# Engineering a nanobody against a YdhG-like protein

The target was a YdhG-like domain-containing protein from Opitutae. Its binding site was largely helical, with a patch of alanines and leucines bordered by acidic and basic side chains.

Target sequence: MKTRASLDPAAAFPDPKQKPTDVDLKAVLGVAFAPLDRVLADLQDACPRATSDWQYSNQAGWYRLALLKKRRLFYLVPQRGAFRLSLILGAKAIAALQQGSHARAIATLLKTAKRYPEGTAFSFDRDSCDPVLIEALLAAKLAH

Starting nanobody sequence: EVQLVESGGGLVQAGGSLRLSCVASGITVGDAVLAWYRQPPGNERDWVATIFGRITLYADSVKGRFTVSRDNAKNTLYLQMNSLEPEDTATYYCWDVVDDIWGQGTLVTVSS

The nanobody made many of its contacts through CDR2, the second of its complementarity-determining regions. There, F52, I55 and L57 lay against the target helix bearing A139, while R54 paired with the target's D42 and E135. In CDR3, D99 faced the target's R49 and K69, and CDR1 and the framework added further contacts.

Each trial was compared with the best design so far, called the reference. All structures and binding effects described here were computed, and experiments would be needed to confirm them.

## Trial 1: G53P and R54L

The CDR2 mutations G53P and R54L together ranked far lower than the starting design. In that reference, G53 only grazed the target's A46 and E135, whereas R54 formed salt bridges with D42 and E135 and rested on V132. The variant could not be placed reliably on the target. Leucine cannot form salt bridges, and proline restricts a backbone that glycine leaves flexible, so either mutation could have been responsible.

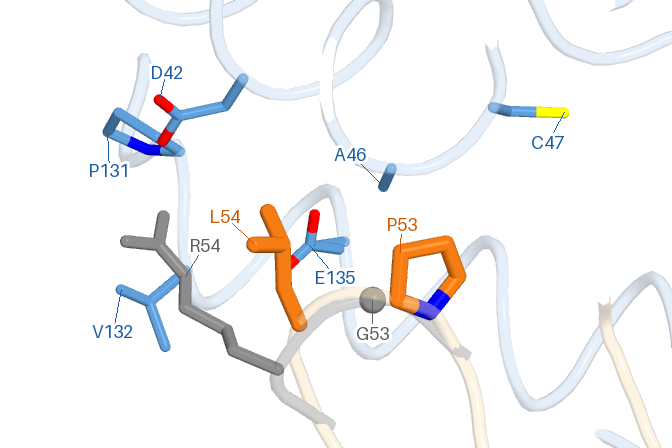
G53P and R54L, overlaid on the reference pose near target residues D42, A46, V132 and E135, with old side chains in gray, new ones in orange and target residues in blue. Only one of the repeated predictions is pictured each time, with dashes for its possible hydrogen bonds; the text follows the consensus of the predictions, so the two can differ.

## Trial 2: F52I and V97Y

Combining F52I in CDR2 with V97Y in CDR3 was predicted to weaken binding greatly. F52 had nestled among the target's A46, C47, L138, A139 and L142, and V97 had lain against its L142 and A143. No dependable binding arrangement emerged for the variant. Isoleucine may have filled the ring's space poorly, or tyrosine may have crowded a spot suited to valine.

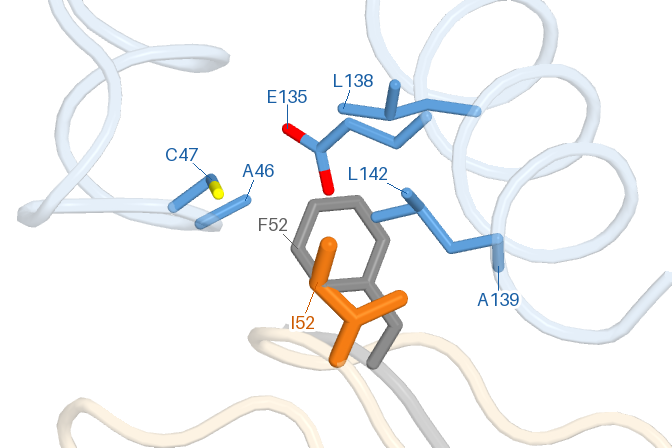
F52I beside target residues A46, C47, L138, A139 and L142.

## Trial 3: V33P and R54E

With V33P in CDR1 and R54E in CDR2, the design ranked lower. Proline kept valine's contact with the target's L142, and the binder's V98 gained one with the target's R49. E54, however, lost the arginine's salt bridges and found no stable partner. Placing a negative charge near the target's D42 and E135 was a plausible cost, although its effect was not separated from that of the proline.

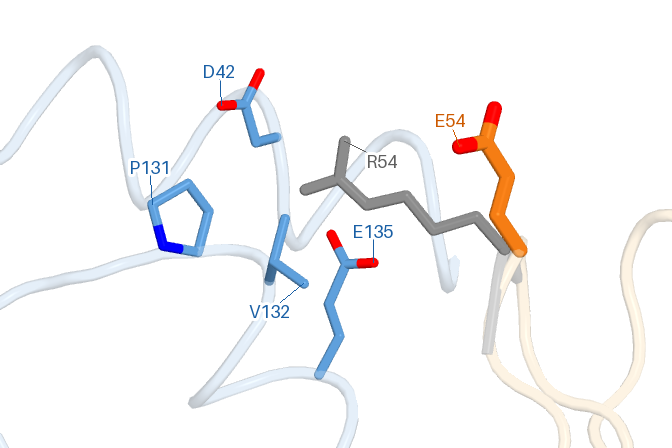
R54E near target residues D42, V132 and E135.

## Trial 4: R54I and I55Y

The neighbouring mutations R54I and I55Y ranked much lower than the reference. The first removed the charge that had paired with the target's D42 and E135. The second put a large ring where isoleucine had fitted against the target's E135, A136 and A139. Lost pairing and crowding were both possible causes, but the modelled complex was too uncertain to distinguish them.

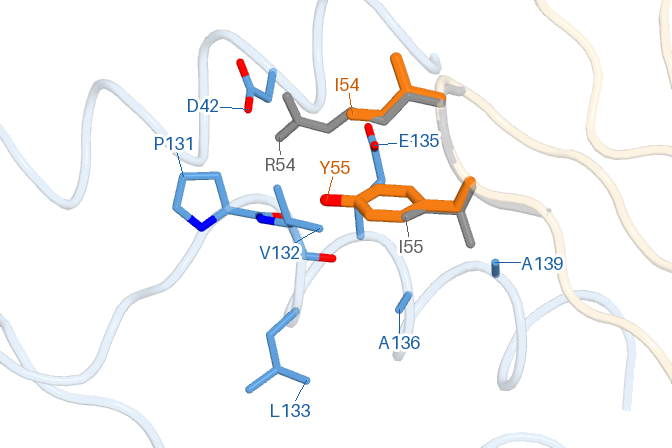
R54I and I55Y, overlaid on the reference pose near target residues D42, E135, A136 and A139.

## Trial 5: F52I and Y58E

Pairing F52I with Y58E, also in CDR2, was predicted to weaken binding sharply, and gave no trustworthy pose. Y58 had merely brushed the target's Q99, while F52 had sat deep in the hydrophobic patch. Both variants containing F52I fared badly, which suggested that the aromatic ring mattered, though that mutation was never tested alone.

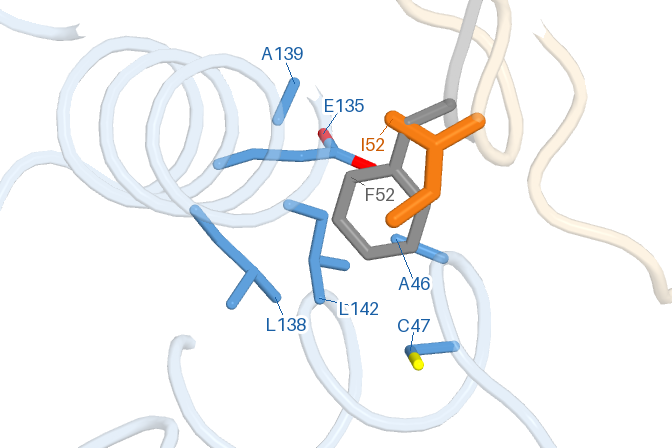
F52I among target residues A46, C47, E135, L138, A139 and L142.

## Trial 6: L57I

The single CDR2 mutation L57I ranked lower. Leucine had touched the target's L97, A139 and A140, and isoleucine kept the alanines but no longer reached L97. Elsewhere, the binder's R54 and I55 lost contact with the target's V132 and A139, respectively, and its D60 lost a backbone hydrogen bond to the target's Q99. Moving the side chain's branch closer to the backbone apparently disturbed the fit well beyond this position.

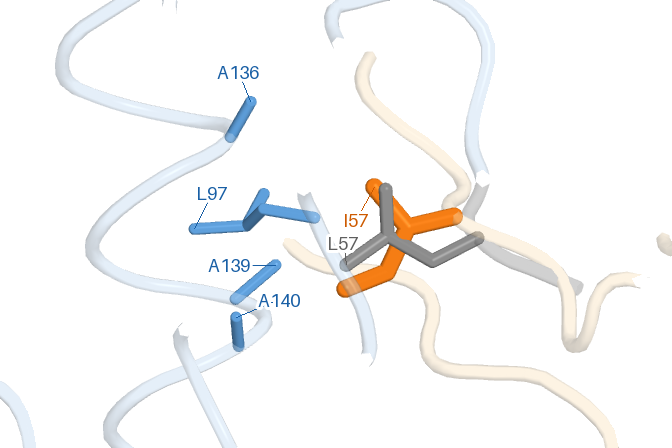
L57I beside target residues L97, A139 and A140.

## Trial 7: V98M

In CDR3, V98M was predicted to weaken binding. Valine had rested against the target's L68 and K69, whereas methionine met L68 and R49. The binder's R54 also lost its contact with the target's V132. The longer, more flexible side chain seemed to exchange neighbours without improving the fit.

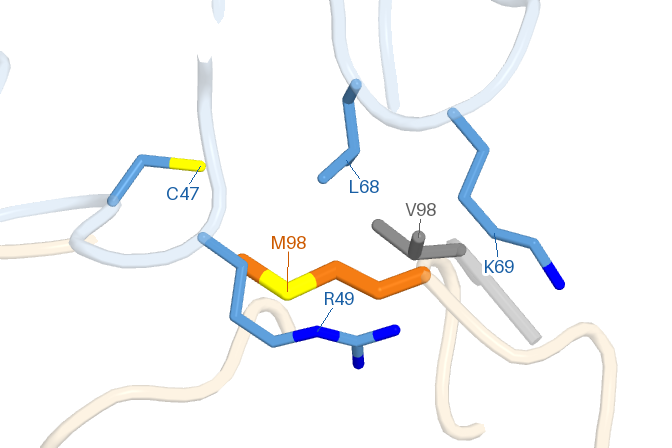
V98M near target residues R49, L68 and K69.

## Trial 8: L57F

A variant carrying L57F ranked far lower, with no reliable placement on the target. Phenylalanine is hydrophobic like leucine, but its rigid ring may have been too bulky for the space against the target's L97, A139 and A140. Together with L57I, this suggested that the position depended on shape as well as hydrophobicity.

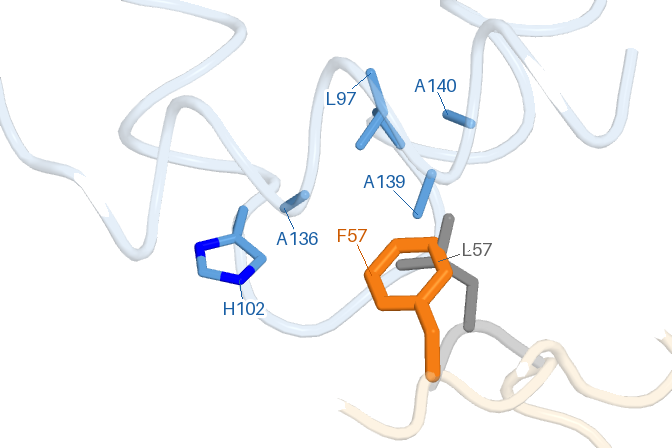
L57F among target residues L97, H102, A139 and A140.

## Trial 9: I55F

I55F was predicted to weaken binding severely. Isoleucine had lain along the target helix at E135, A136 and A139, and no credible pose was found with phenylalanine. Alanines let a partner approach a helix closely, which probably left little room for a ring. The earlier variant containing I55Y was consistent with this reading.

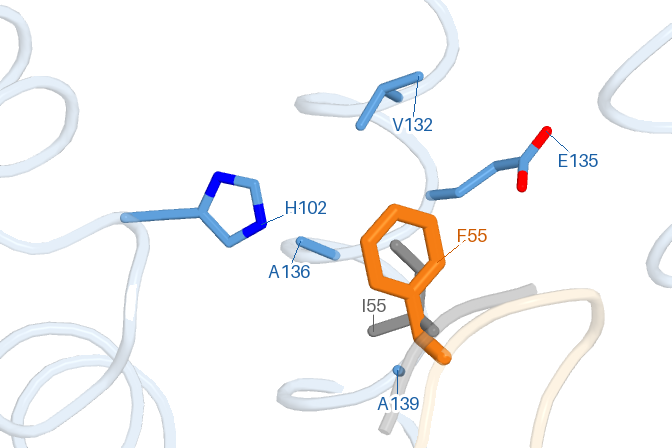
I55F beside target residues V132, E135, A136 and A139.

## Trial 10: I55K

At the same position, I55K ranked far below the reference. Although the target's E135 offered a possible partner for lysine, the variant had no well-defined pose. The likely difficulty was replacing compact nonpolar packing against the target's A136 and A139 with a flexible chain whose charge is costly to bury.

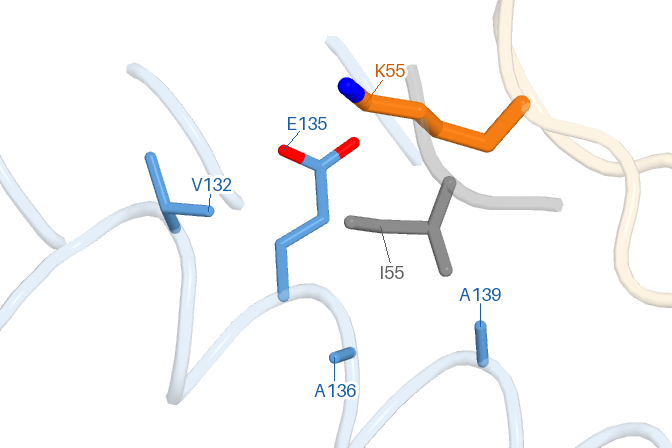
I55K near target residues E135, A136 and A139.

## Trial 11: G30K

The CDR1 mutation G30K ranked higher and was carried forward in a new reference. Glycine had been in marginal contact with the target's A46, and lysine only skimmed D45 and A46. Such light contacts did not explain the gain. Attraction to the acidic D45 was possible, but no salt bridge was seen.

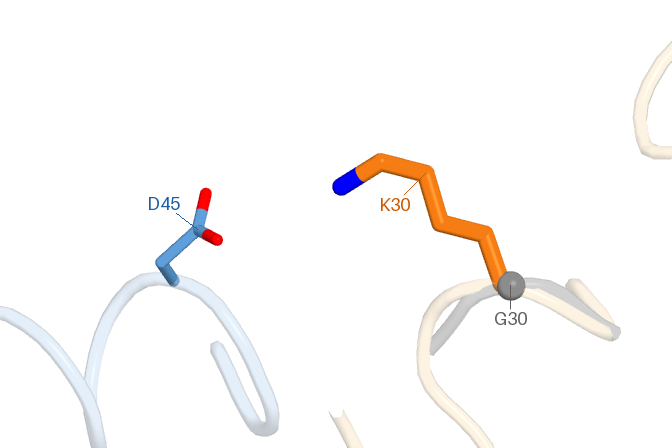
G30K near target residue D45.

## Trial 12: R54T

Added to the G30K reference, R54T was predicted to weaken binding greatly. Arginine had formed salt bridges with the target's D42 and E135, made a backbone hydrogen bond to E135 and leaned on V132. With threonine, the complex could not be modelled with confidence.

This single mutation isolated the importance of R54, probably for its reach and polar contacts. Charge alone seemed an incomplete explanation, since the earlier variant with R54E and V33P had suffered less.

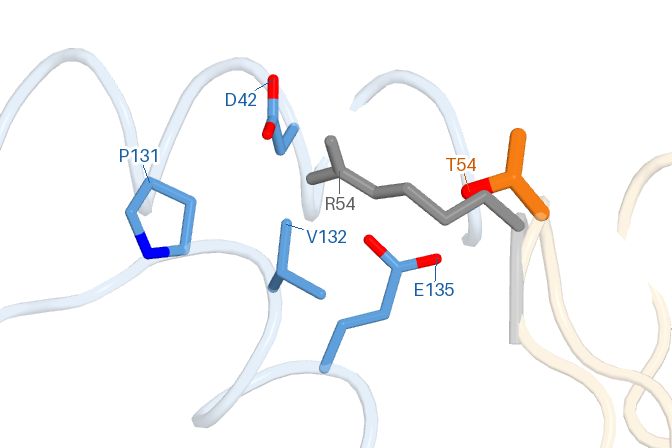
R54T, overlaid on the reference pose near target residues D42, V132 and E135.

## Trial 13: G53Y and V97T

Together, G53Y in CDR2 and V97T in CDR3 ranked far higher, and both joined G30K in the reference. Where glycine had scarcely reached the target, tyrosine packed against its D45, A46 and E135. Threonine, similar in shape to valine, retained the contacts with the target's L142 and A143.

The surrounding interface also shifted. The binder's T50 and W95 picked up contacts with the target's A139 and A143, respectively. Meanwhile, F52 lost the target's L142, and R54 lost both its V132 contact and its backbone hydrogen bond to E135. The tyrosine's added packing offered a plausible explanation for the gain, but neither mutation was tested alone, so the credit belonged to the pair.

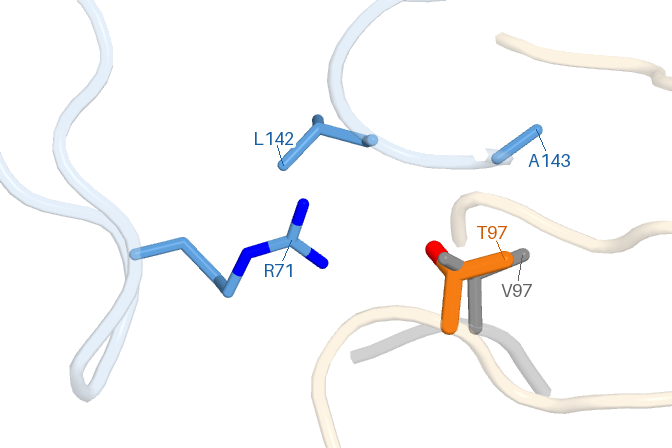
V97T beside target residues R71, L142 and A143.

## Trial 14: L57R

Introducing L57R made the design rank much lower. Leucine had still been seated against the target's L97, A139 and A140, and the arginine variant yielded no convincing pose. A long, charged side chain was presumably ill suited to a nonpolar spot where even isoleucine and phenylalanine had been unfavorable.

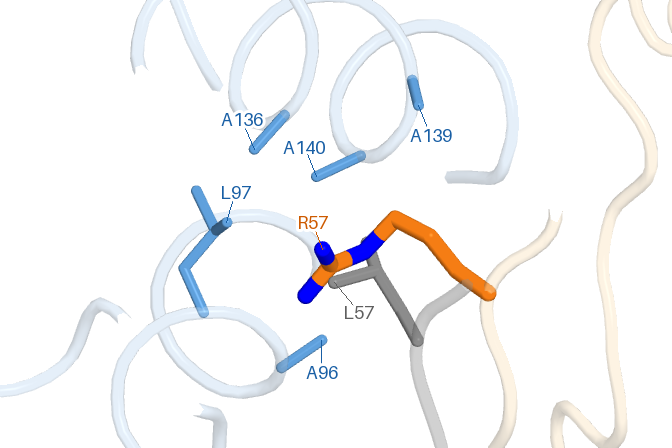
L57R among target residues A96, L97, A139 and A140.

## Trial 15: D99Y

The CDR3 mutation D99Y was predicted to weaken binding. Aspartate had formed salt bridges with the target's R49 and K69, whereas tyrosine simply lay against K69. The binder's T97 gained hydrogen bonds to the target's R71 and L142 backbone but lost contact with A143, and its T50 no longer touched the target's A139. The new interactions apparently did not make up for the lost charge pairing and packing.

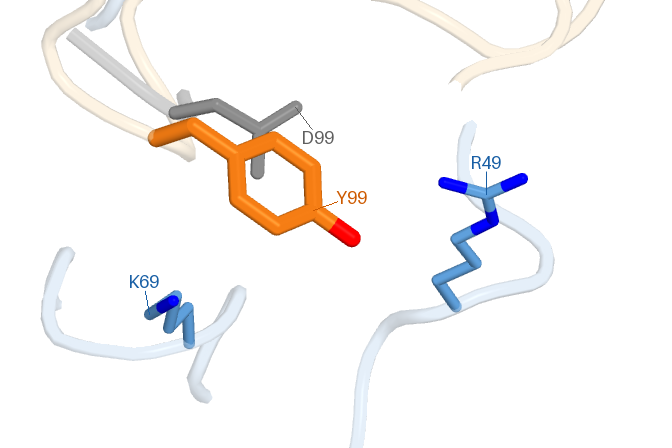
D99Y near target residues R49 and K69.

## The resulting design

The best design came from trial 13. It carried G30K, G53Y and V97T, ranked far higher than the starting nanobody and had a confidently predicted interface.

Final sequence: EVQLVESGGGLVQAGGSLRLSCVASGITVKDAVLAWYRQPPGNERDWVATIFYRITLYADSVKGRFTVSRDNAKNTLYLQMNSLEPEDTATYYCWDTVDDIWGQGTLVTVSS

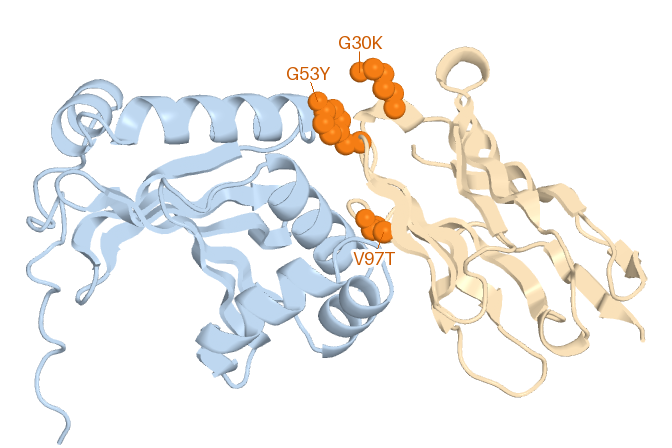
The final complex, with the target in pale blue, the binder in pale orange and side chains that differ from the start as orange spheres.

## What this target wants from a binder

The predictions favored a closely fitted hydrophobic CDR2 against the target's alanine-rich helix, with aromatic F52, compact I55 and leucine specifically at position 57. Around that core, they favored complementary charges: the binder's R54 facing the target's E135, and its D99 facing R49 and K69. Lysine at binder position 30 was also preferred, as was tyrosine at 53 combined with threonine at 97.

The predictions argued against a ring or a positive charge at binder positions 55 and 57, methionine in place of V98, and giving up the salt bridges of R54 or D99. The favored designs preserved the fitted core and added side chains where glycines had hardly reached the target.